# Reshaping a nanobody against a bacterial cytoplasmic protein

The starting design is a 118-residue nanobody that sits across the strands and a helix of a cytoplasmic protein from Gammaproteobacteria.

Target sequence: MHSYRLVVRREGRTVGHFETMGMNALEDACRARTMFENESGCQCELWVADSERRILESSPQGMKILASEKCYRPA

Starting nanobody: QVQLVESGGGLVQAGGSLRLSCAASGSIFSKYIMGWYRQAPGKERELVAAISSNSDSAYYADSVKGRFTISRDNAKNTVYLQMNSLKPEDTAVYYCAAFNPDTEKRYWGQGTQVTVSS

A model of the two together, with the target as the first chain:
């Protein structure tokens, strides 16, 4: 199962992100891309994550997972 | 055709909060991507937040991320913008918008004024 990130730029400057997940993640990202790119001067880049990395903490009681972050690459 | 009516704007001190509402009528609300734009005097209109039709995904402009929250209630055909930690630079007319991804048509409300005093 993949997650997607749509990087939204206006006149070359990143203004925000749209992130999707779940069964309809790609369709939702493509529909949002259509919305953003209908505005003059707006461009989007689509990124996909098919893996995660974990940030761990070691303690006397063992390992704890502090965070799990998606690894995005160009789609 | 979709008709959009905003409410909830007003005057608020910096650091305060407001909740905007947008009631939609006339079409199948559940298919649209709903959003809030704002336009300050002398500036271009900018997208502030948008929410997917299934409510699973939201966009926030970097300038409002962590302070504003968009939500929708498809049973009531209403979209909301909760605005917290307001700053004078948030002063603008806020517009509700609906986008139909199938037809690529965008519909606009008339706008509601938000004024944040320092």
């Amino acid at each position: 199962m993949h997650s997607y990130r749509l990087v939204v730029r206006r006149e070359g400057r990143t203004v925000g992100h749209f992130e999707t997940m779940g069964m309809n993640a790609l369709e939702d990202a493509c529909r949002a891309r259509t919305m953003f790119e209908n505005e003059s001067g707006c461009q989007c880049e689509l990124w996909v994550a098919d893996s995660e990395r974990r940030i761990l903490e070691s303690s006397p009681q063992g390992m704890k997972i502090l965070a799990s972050e998606k690894c995005y690459r160009p789609a | 055709q979709v008709q959009l009516v905003e409410s909830g704007g007003g005057l608020v001190q910096a650091g305060g909060s407001l909740r905007l509402s947008c009631a939609a009528s006339g079409s199948i609300f559940s298919k649209y991507i709903m959003g809030w734009y704002r336009q300050a005097p002398g500036k271009e209109r900018e997208l502030v937040a948008a929410i997917s039709s299934n409510s699973d995904s939201a966009y926030y402009a970097d300038s409002v991320k962590g302070r504003f929250t968009i939500s929708r209630d498809n049973a009531k055909n209403t979209v909301y913008l909760q605005m917290n930690s307001l700053k004078p630079e948030d002063t603008a007319v806020y517009y509700c918008a609906a986008f139909n991804p199938d037809t690529e048509k965008r519909y606009w409300g008339q706008g509601t004024q938000v004024t944040v005093s320092s």

Residues are numbered sequentially along each chain, not by an antibody scheme. The nanobody's second binding loop, CDR2, lies along the target strand around Phe18. CDR1 and CDR3 face the target helix carrying Arg31 and Met35, while the framework reaches the target's Val15, Phe36 and Glu39. All structures and binding effects here are computed, and none has been tested experimentally.

1. Does aspartate in place of the binder's Ser57 strengthen or weaken the complex? It is predicted to weaken it greatly. This CDR2 serine rests against the target's Phe18 and Thr20 and hydrogen bonds to the backbone of Glu19. The variant cannot be placed reliably, perhaps because a negative charge sits poorly near the target's Asp28. The starting design remains the running best.

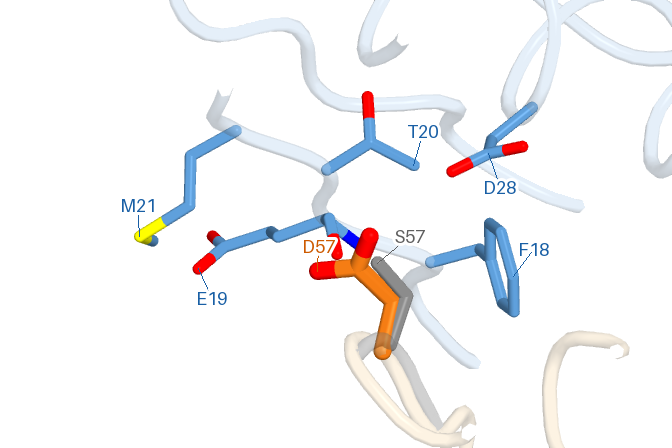
Aspartate (orange) in place of Ser57 (gray), laid onto the earlier pose, with target residues including Phe18, Glu19, Thr20 and Asp28 in blue. Throughout, dashed lines are the polar contacts of just the one model drawn; only those that persist from model to model count as bonds in the text.

2. True or false: methionine in place of Ser52 and threonine in place of Ala58, both in CDR2, strengthen binding. True, predicted binding improves. Ser52 only grazes the target's Phe18, whereas the longer, greasier methionine lies against Phe18, Asp28 and Arg31. The binder's Thr58 gains a backbone-to-backbone hydrogen bond with the target's Glu19. Better burial of the aromatic ring or firmer backbone pairing could be responsible, and both replacements are carried forward.

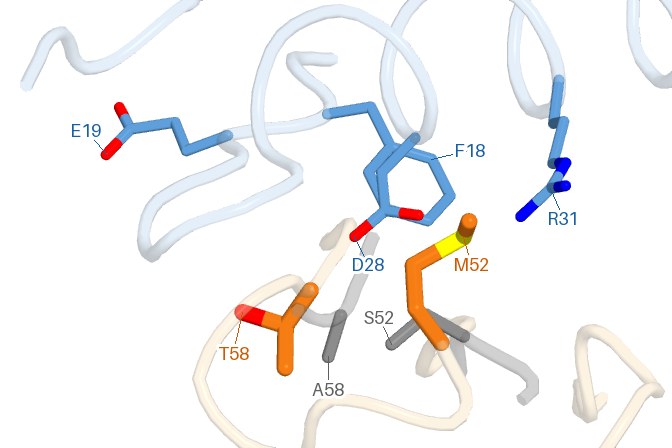
Methionine in place of Ser52 and threonine in place of Ala58, with the target's Phe18, Glu19, Asp28 and Arg31.

3. Do histidine in place of Asn54, isoleucine in place of Ser57 and glutamate in place of Phe99 strengthen the nanobody's binding? No, modelled binding gets much weaker. In the running best, both CDR2 residues hydrogen bond to the backbone of the target's Met21, and Phe99 in CDR3 covers the target's Thr34 and Met35. No trustworthy complex emerges for the variant, and the blame cannot be divided.

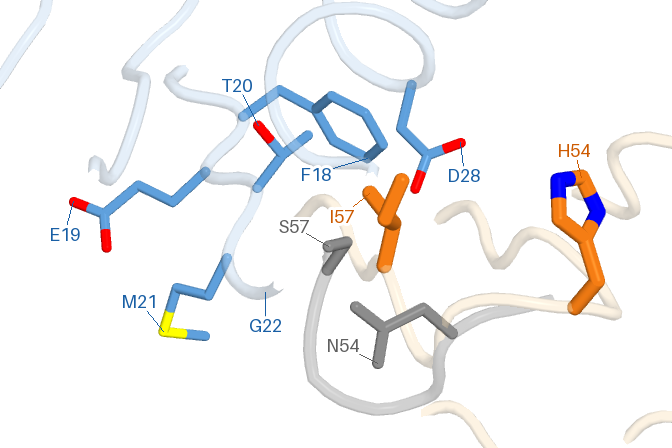
Isoleucine in place of Ser57 and histidine in place of Asn54, near the target's Thr20, Met21 and Asp28.

4. Does arginine in place of the binder's Tyr59 damage binding? It does; predicted binding suffers badly. This CDR2 tyrosine spreads over the target's Val8, Gly16, His17, Phe18 and Phe36. With arginine, the nanobody finds no dependable position. A flexible, charged side chain is probably a poor substitute for a ring on this largely nonpolar patch.

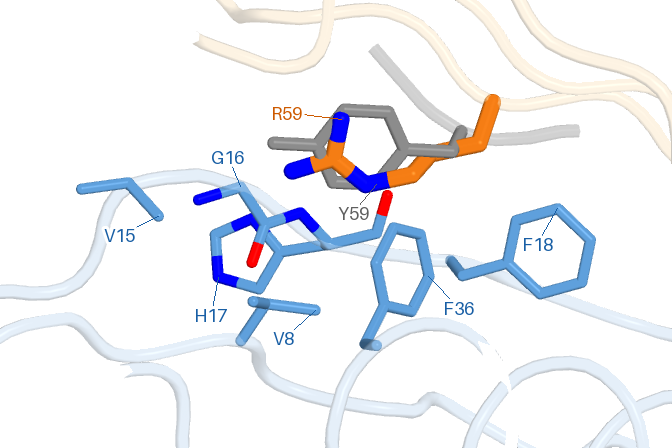
Arginine in place of Tyr59, with the target's Val8, Gly16, His17, Phe18 and Phe36.

5. Does binding survive intact with valine in place of the binder's Phe99? No, it is predicted to weaken sharply. The phenylalanine lies on Thr34 and Met35 of the target helix, and without it the binding arrangement becomes uncertain. Valine is also hydrophobic, which suggests that this position needs the reach or flat face of the ring.

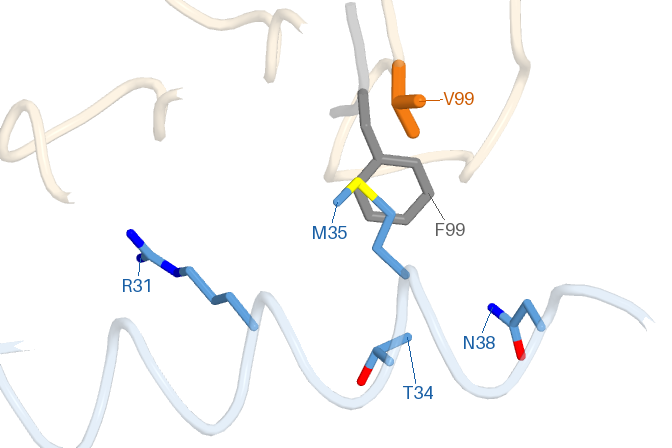
Valine in place of Phe99, beside the target's Arg31, Thr34, Met35 and Asn38.

6. Are serine in place of Asn54 and asparagine in place of Tyr59 expected to increase the binder's affinity? No; a large decrease is expected. These replacements shorten a residue that bonds to the target's Met21 backbone and put a small amide where the ring was. Losing the ring is a plausible cause, but there is no credible model of the new contacts to check.

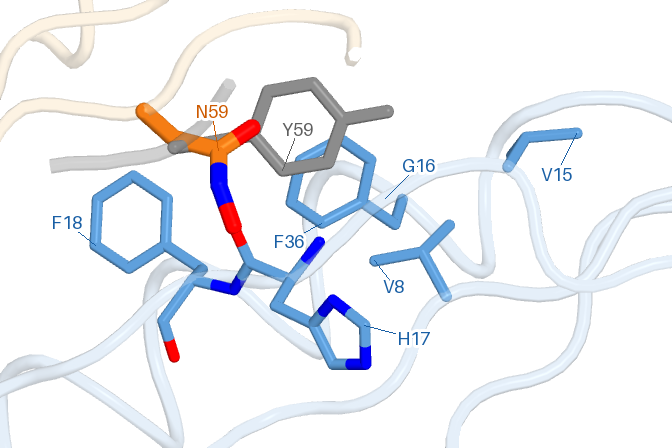
Asparagine in place of Tyr59, facing the target's Val8, His17, Phe18 and Phe36.

7. Do tyrosine in place of the binder's Asp56, threonine in place of Tyr59 and asparagine in place of Pro101 strengthen or weaken the complex? They weaken it greatly in the prediction. The nanobody shifts, position 56 loses the target's Met21, and Thr59 reaches only Phe18 of the old target patch. Asn101 in CDR3 adds hydrogen bonds to the target's Arg31, but these apparently cannot repay the lost packing.

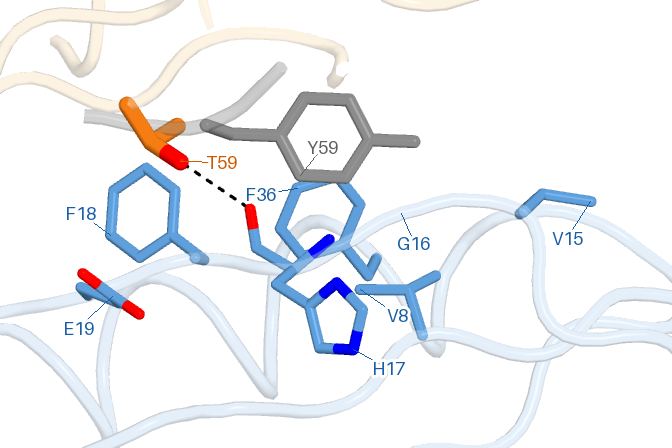
Threonine in place of Tyr59, with the target's Val8, Phe18, Glu19 and Phe36.

8. True or false: leucine in place of the binder's Tyr59 strengthens binding. False; computed binding gets weaker. Leucine keeps the target's Phe18 but gives up Val8, Gly16, His17 and Phe36. The penalty is milder than with arginine, consistent with a side chain that suits the patch chemically but covers too little of it.

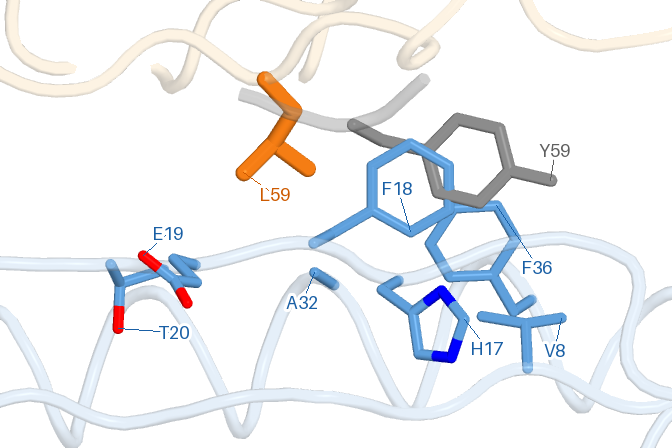
Leucine in place of Tyr59, among the target's Val8, His17, Phe18 and Phe36.

9. Do aspartate in place of Ile33 and histidine in place of Tyr59 strengthen the nanobody's binding? No, predicted binding gets far weaker. Ile33 in CDR1 touches the target's Phe18 and Met35, bridging strand and helix. Aspartate would bring a charge to that oily spot, while histidine offers a smaller, more polar ring than tyrosine. Either might explain why the variant has no convincing fit.

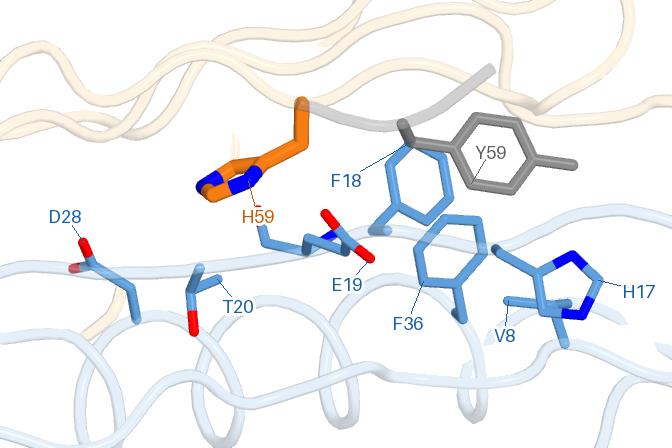
Histidine in place of Tyr59, near the target's Val8, His17, Phe18 and Phe36.

10. Do asparagine in place of the binder's Asp56 and proline in place of Tyr59 damage binding? They do; modelled binding suffers severely. Asp56 rests on the target's Met21 and Tyr59 on the patch around the target's Phe18, but the variant's contacts cannot be established. Proline lacks both an aromatic face and a backbone amide hydrogen, so it may disturb local structure as well as packing.

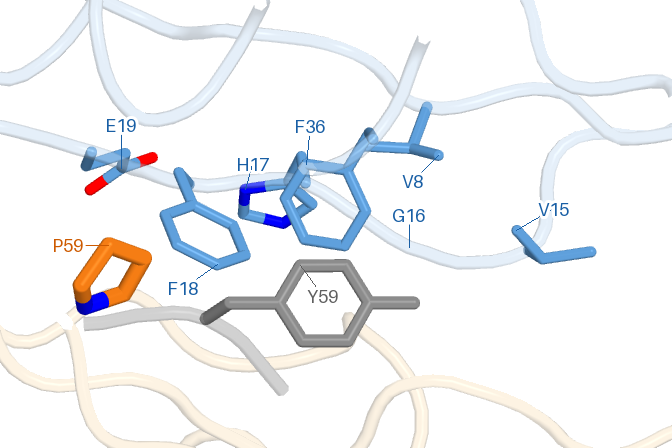
Proline in place of Tyr59, opposite the target's Gly16, His17, Phe18 and Phe36.

11. Does binding survive intact with phenylalanine in place of the binder's Tyr59? No, it is predicted to weaken. Only the hydroxyl is removed, and the ring touches the same target residues, so the local contacts do not explain the result. Elsewhere, the binder's Asn54 and Asp56 let go of the target's Met21, hinting that the hydroxyl influences how the loop sits.

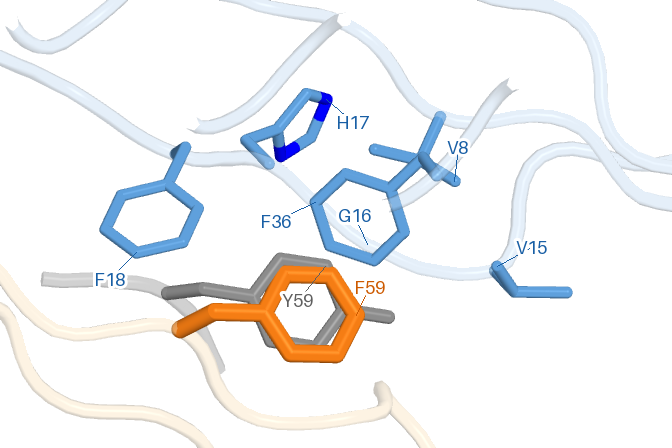
Phenylalanine in place of Tyr59, with the target's Val8, Gly16, His17, Phe18 and Phe36.

12. Is valine in place of the binder's Arg106 expected to increase affinity? No; a large decrease is expected. This CDR3 arginine forms a salt bridge with the target's Glu39 and a hydrogen bond to the backbone of Met35. Short, uncharged valine can do neither and makes no lasting contact, so both length and charge probably matter here.

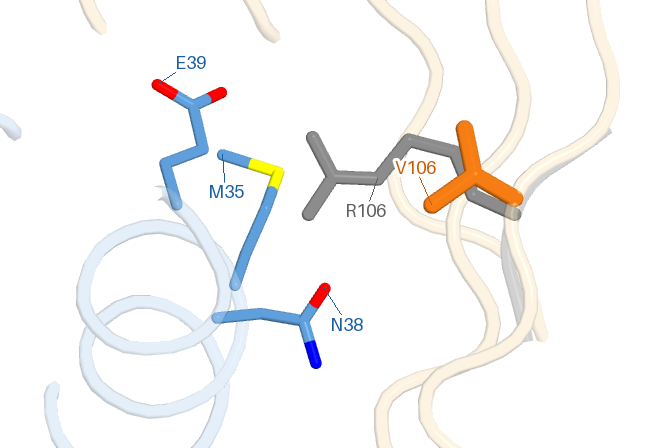
Valine in place of Arg106, with the target's Met35, Asn38 and Glu39.

13. Do phenylalanine in place of the binder's Ile33, isoleucine in place of Tyr59 and histidine in place of Arg106 strengthen or weaken the complex? They are predicted to weaken it greatly. Together they alter residues that meet the target's Phe18, Met35 and Glu39, and no reliable arrangement results. Histidine is shorter than arginine and mostly neutral, so a lost salt bridge is one possible contributor.

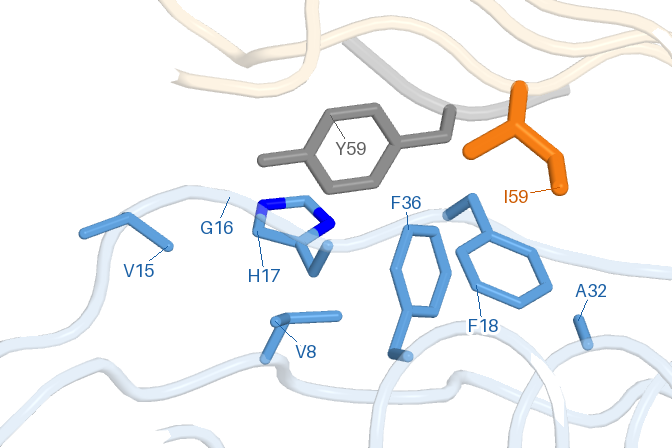
Isoleucine in place of Tyr59, near the target's Val8, Phe18, Ala32 and Phe36.

14. True or false: tryptophan in place of Asp56, isoleucine in place of Thr58 and leucine in place of Tyr59 strengthen the nanobody's binding. False; predicted binding gets weaker. Tryptophan, despite its size, loses the target's Met21 and finds no steady partner, and the backbone bond from position 58 to the target's Glu19 disappears. Leucine covers more than in round 8 but still misses the target's Val8.

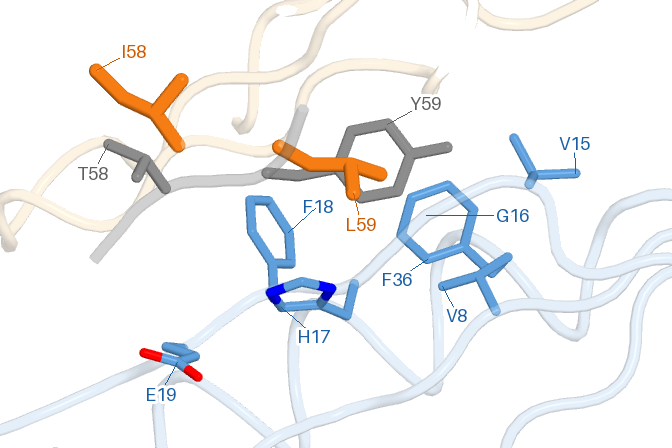
Leucine in place of Tyr59 and isoleucine in place of Thr58, with the target's Val8, Phe18, Glu19 and Phe36.

15. Does glycine in place of the binder's Lys31 strengthen binding? Yes, it strengthens predicted binding. This CDR1 lysine has no stable target contact, and glycine only brushes the target's Arg31, so the benefit looks indirect. The binder's Ile33 and Met52 now reach the target's Ala32, and its Ser55 hydrogen bonds to the target's Asp28, while contacts with the target's Met21 fall away. Glycine's flexibility may let the loops settle against the helix. This variant becomes the running best.

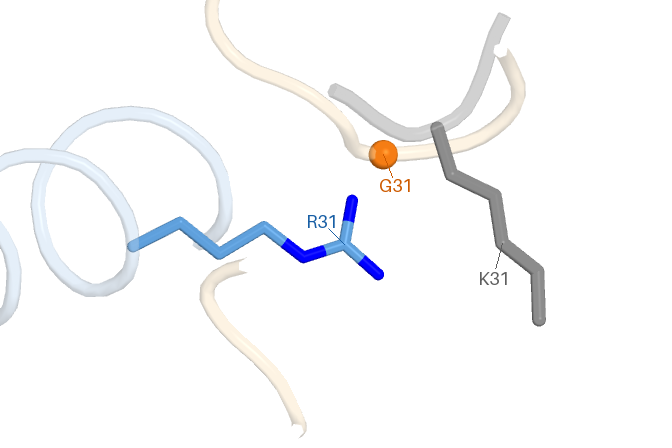
Glycine in place of the binder's Lys31, beside the target's Arg31.

16. Do isoleucine in place of the binder's Thr58 and methionine in place of Tyr59 damage binding? They do; computed binding suffers heavily. Methionine touches the same target residues as tyrosine, though a flexible chain may not fit them as a rigid ring does. As in round 14, the backbone bond to the target's Glu19 is lost, and the binder's Ile33 leaves the target's Phe18. Neither replacement can be singled out.

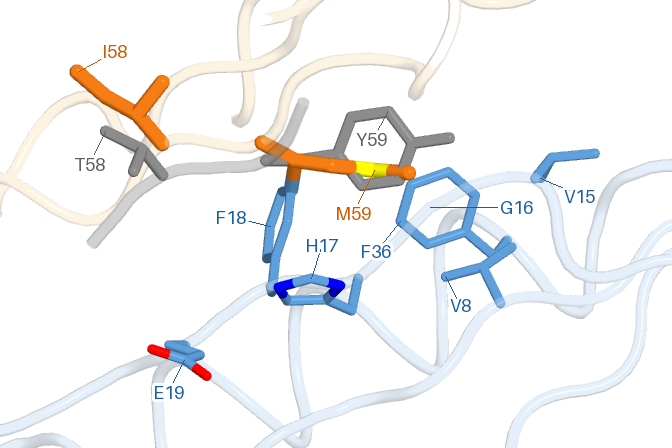
Methionine in place of Tyr59 and isoleucine in place of Thr58, with the target's Val8, Phe18, Glu19 and Phe36.

17. Does binding survive intact with leucine in place of the binder's Tyr59 and tryptophan in place of Pro101? No, it weakens in the model. Leucine falls short of the target's Val8 and Gly16, and the binder's Thr58 loses its backbone bond. Tryptophan leans on the target's Arg31 as proline does, so its bulk brings no new partner.

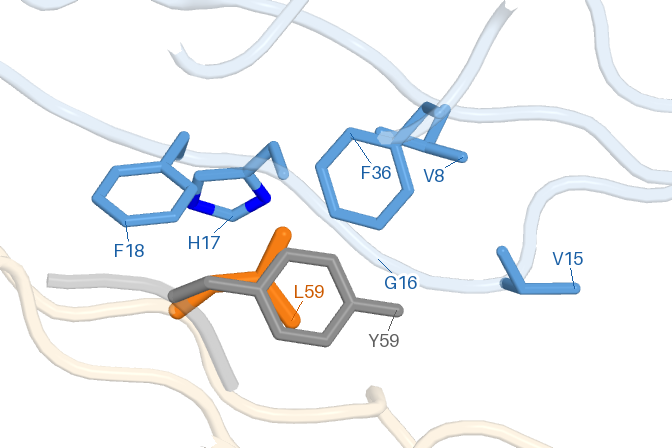
Leucine in place of Tyr59, facing the target's Val8, Gly16, His17, Phe18 and Phe36.

18. Are leucine in place of Met34, alanine in place of Pro101 and lysine in place of Glu104 expected to increase the binder's affinity? Yes, an increase is expected. Position 34 in CDR1 has no steady target contact before or after. In CDR3, alanine stays on the target's Arg31, and lysine trades a hydrogen bond with the target's Asn38 for packing against Thr34. The binder's Phe99 also reaches the target's Asn38. CDR3 may fit the helix better, but the credit cannot be assigned, and all three replacements are kept.

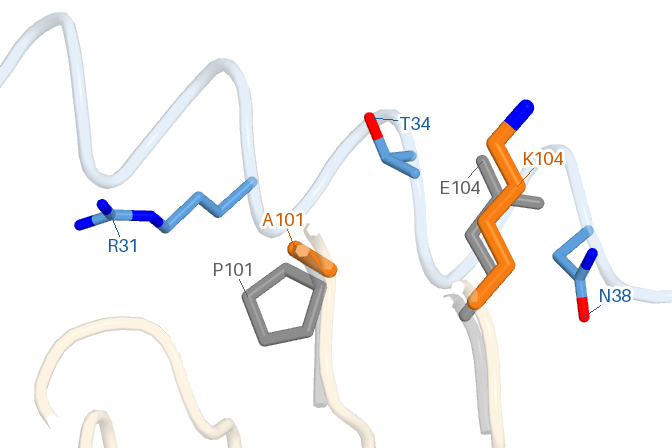
Alanine in place of Pro101 and lysine in place of Glu104, with the target's Arg31, Thr34 and Asn38.

The design from round 18 is the best overall, and it is predicted to bind far better than the start. It carries Gly31, Leu34, Met52, Thr58, Ala101 and Lys104.

Final nanobody: QVQLVESGGGLVQAGGSLRLSCAASGSIFSGYILGWYRQAPGKERELVAAIMSNSDSTYYADSVKGRFTISRDNAKNTVYLQMNSLKPEDTAVYYCAAFNADTKKRYWGQGTQVTVSS

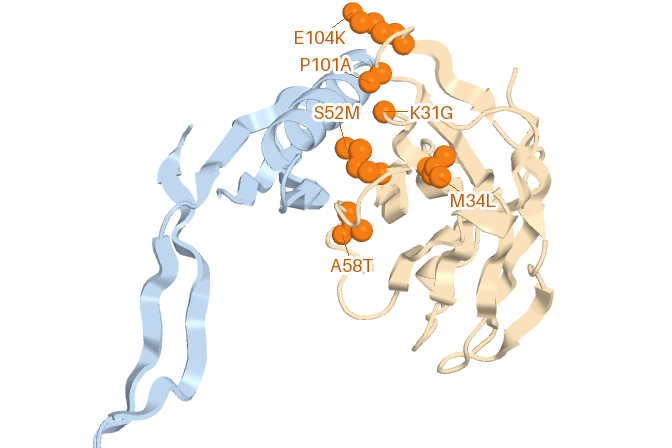
The whole final complex, with the target pale blue, the binder pale orange and the side chains that differ from the start as orange spheres.

The predictions favor a binder that covers the nonpolar surface between the target's strands and helix. Tyrosine at binder position 59 spans the patch around the target's Phe18 and Phe36, and every variant lacking it fares worse, even with phenylalanine. The binder's hydrophobic Ile33 and Met52 link the target's Phe18 to the helix, while position 99 does much better with an aromatic ring than with valine over the target's Thr34 and Met35.

Around that core, the favored design keeps a long, positive Arg106 for the target's Glu39 and small hydroxyl side chains, Ser55 and Ser57, for the target's Asp28. Its Thr58 and Asp62 make backbone hydrogen bonds to the target's Glu19 and Val15. Glycine at binder position 31 appears to help from the edge of the site.

The models argue against aspartate at binder position 57, arginine or smaller side chains at 59, and short substitutes at 99 or 106. Aspartate at 33 and isoleucine at 58 are also suspect, though they appear only alongside other replacements. In these predictions, new contacts at the rim do not make up for losing the binder's Tyr59 or Arg106.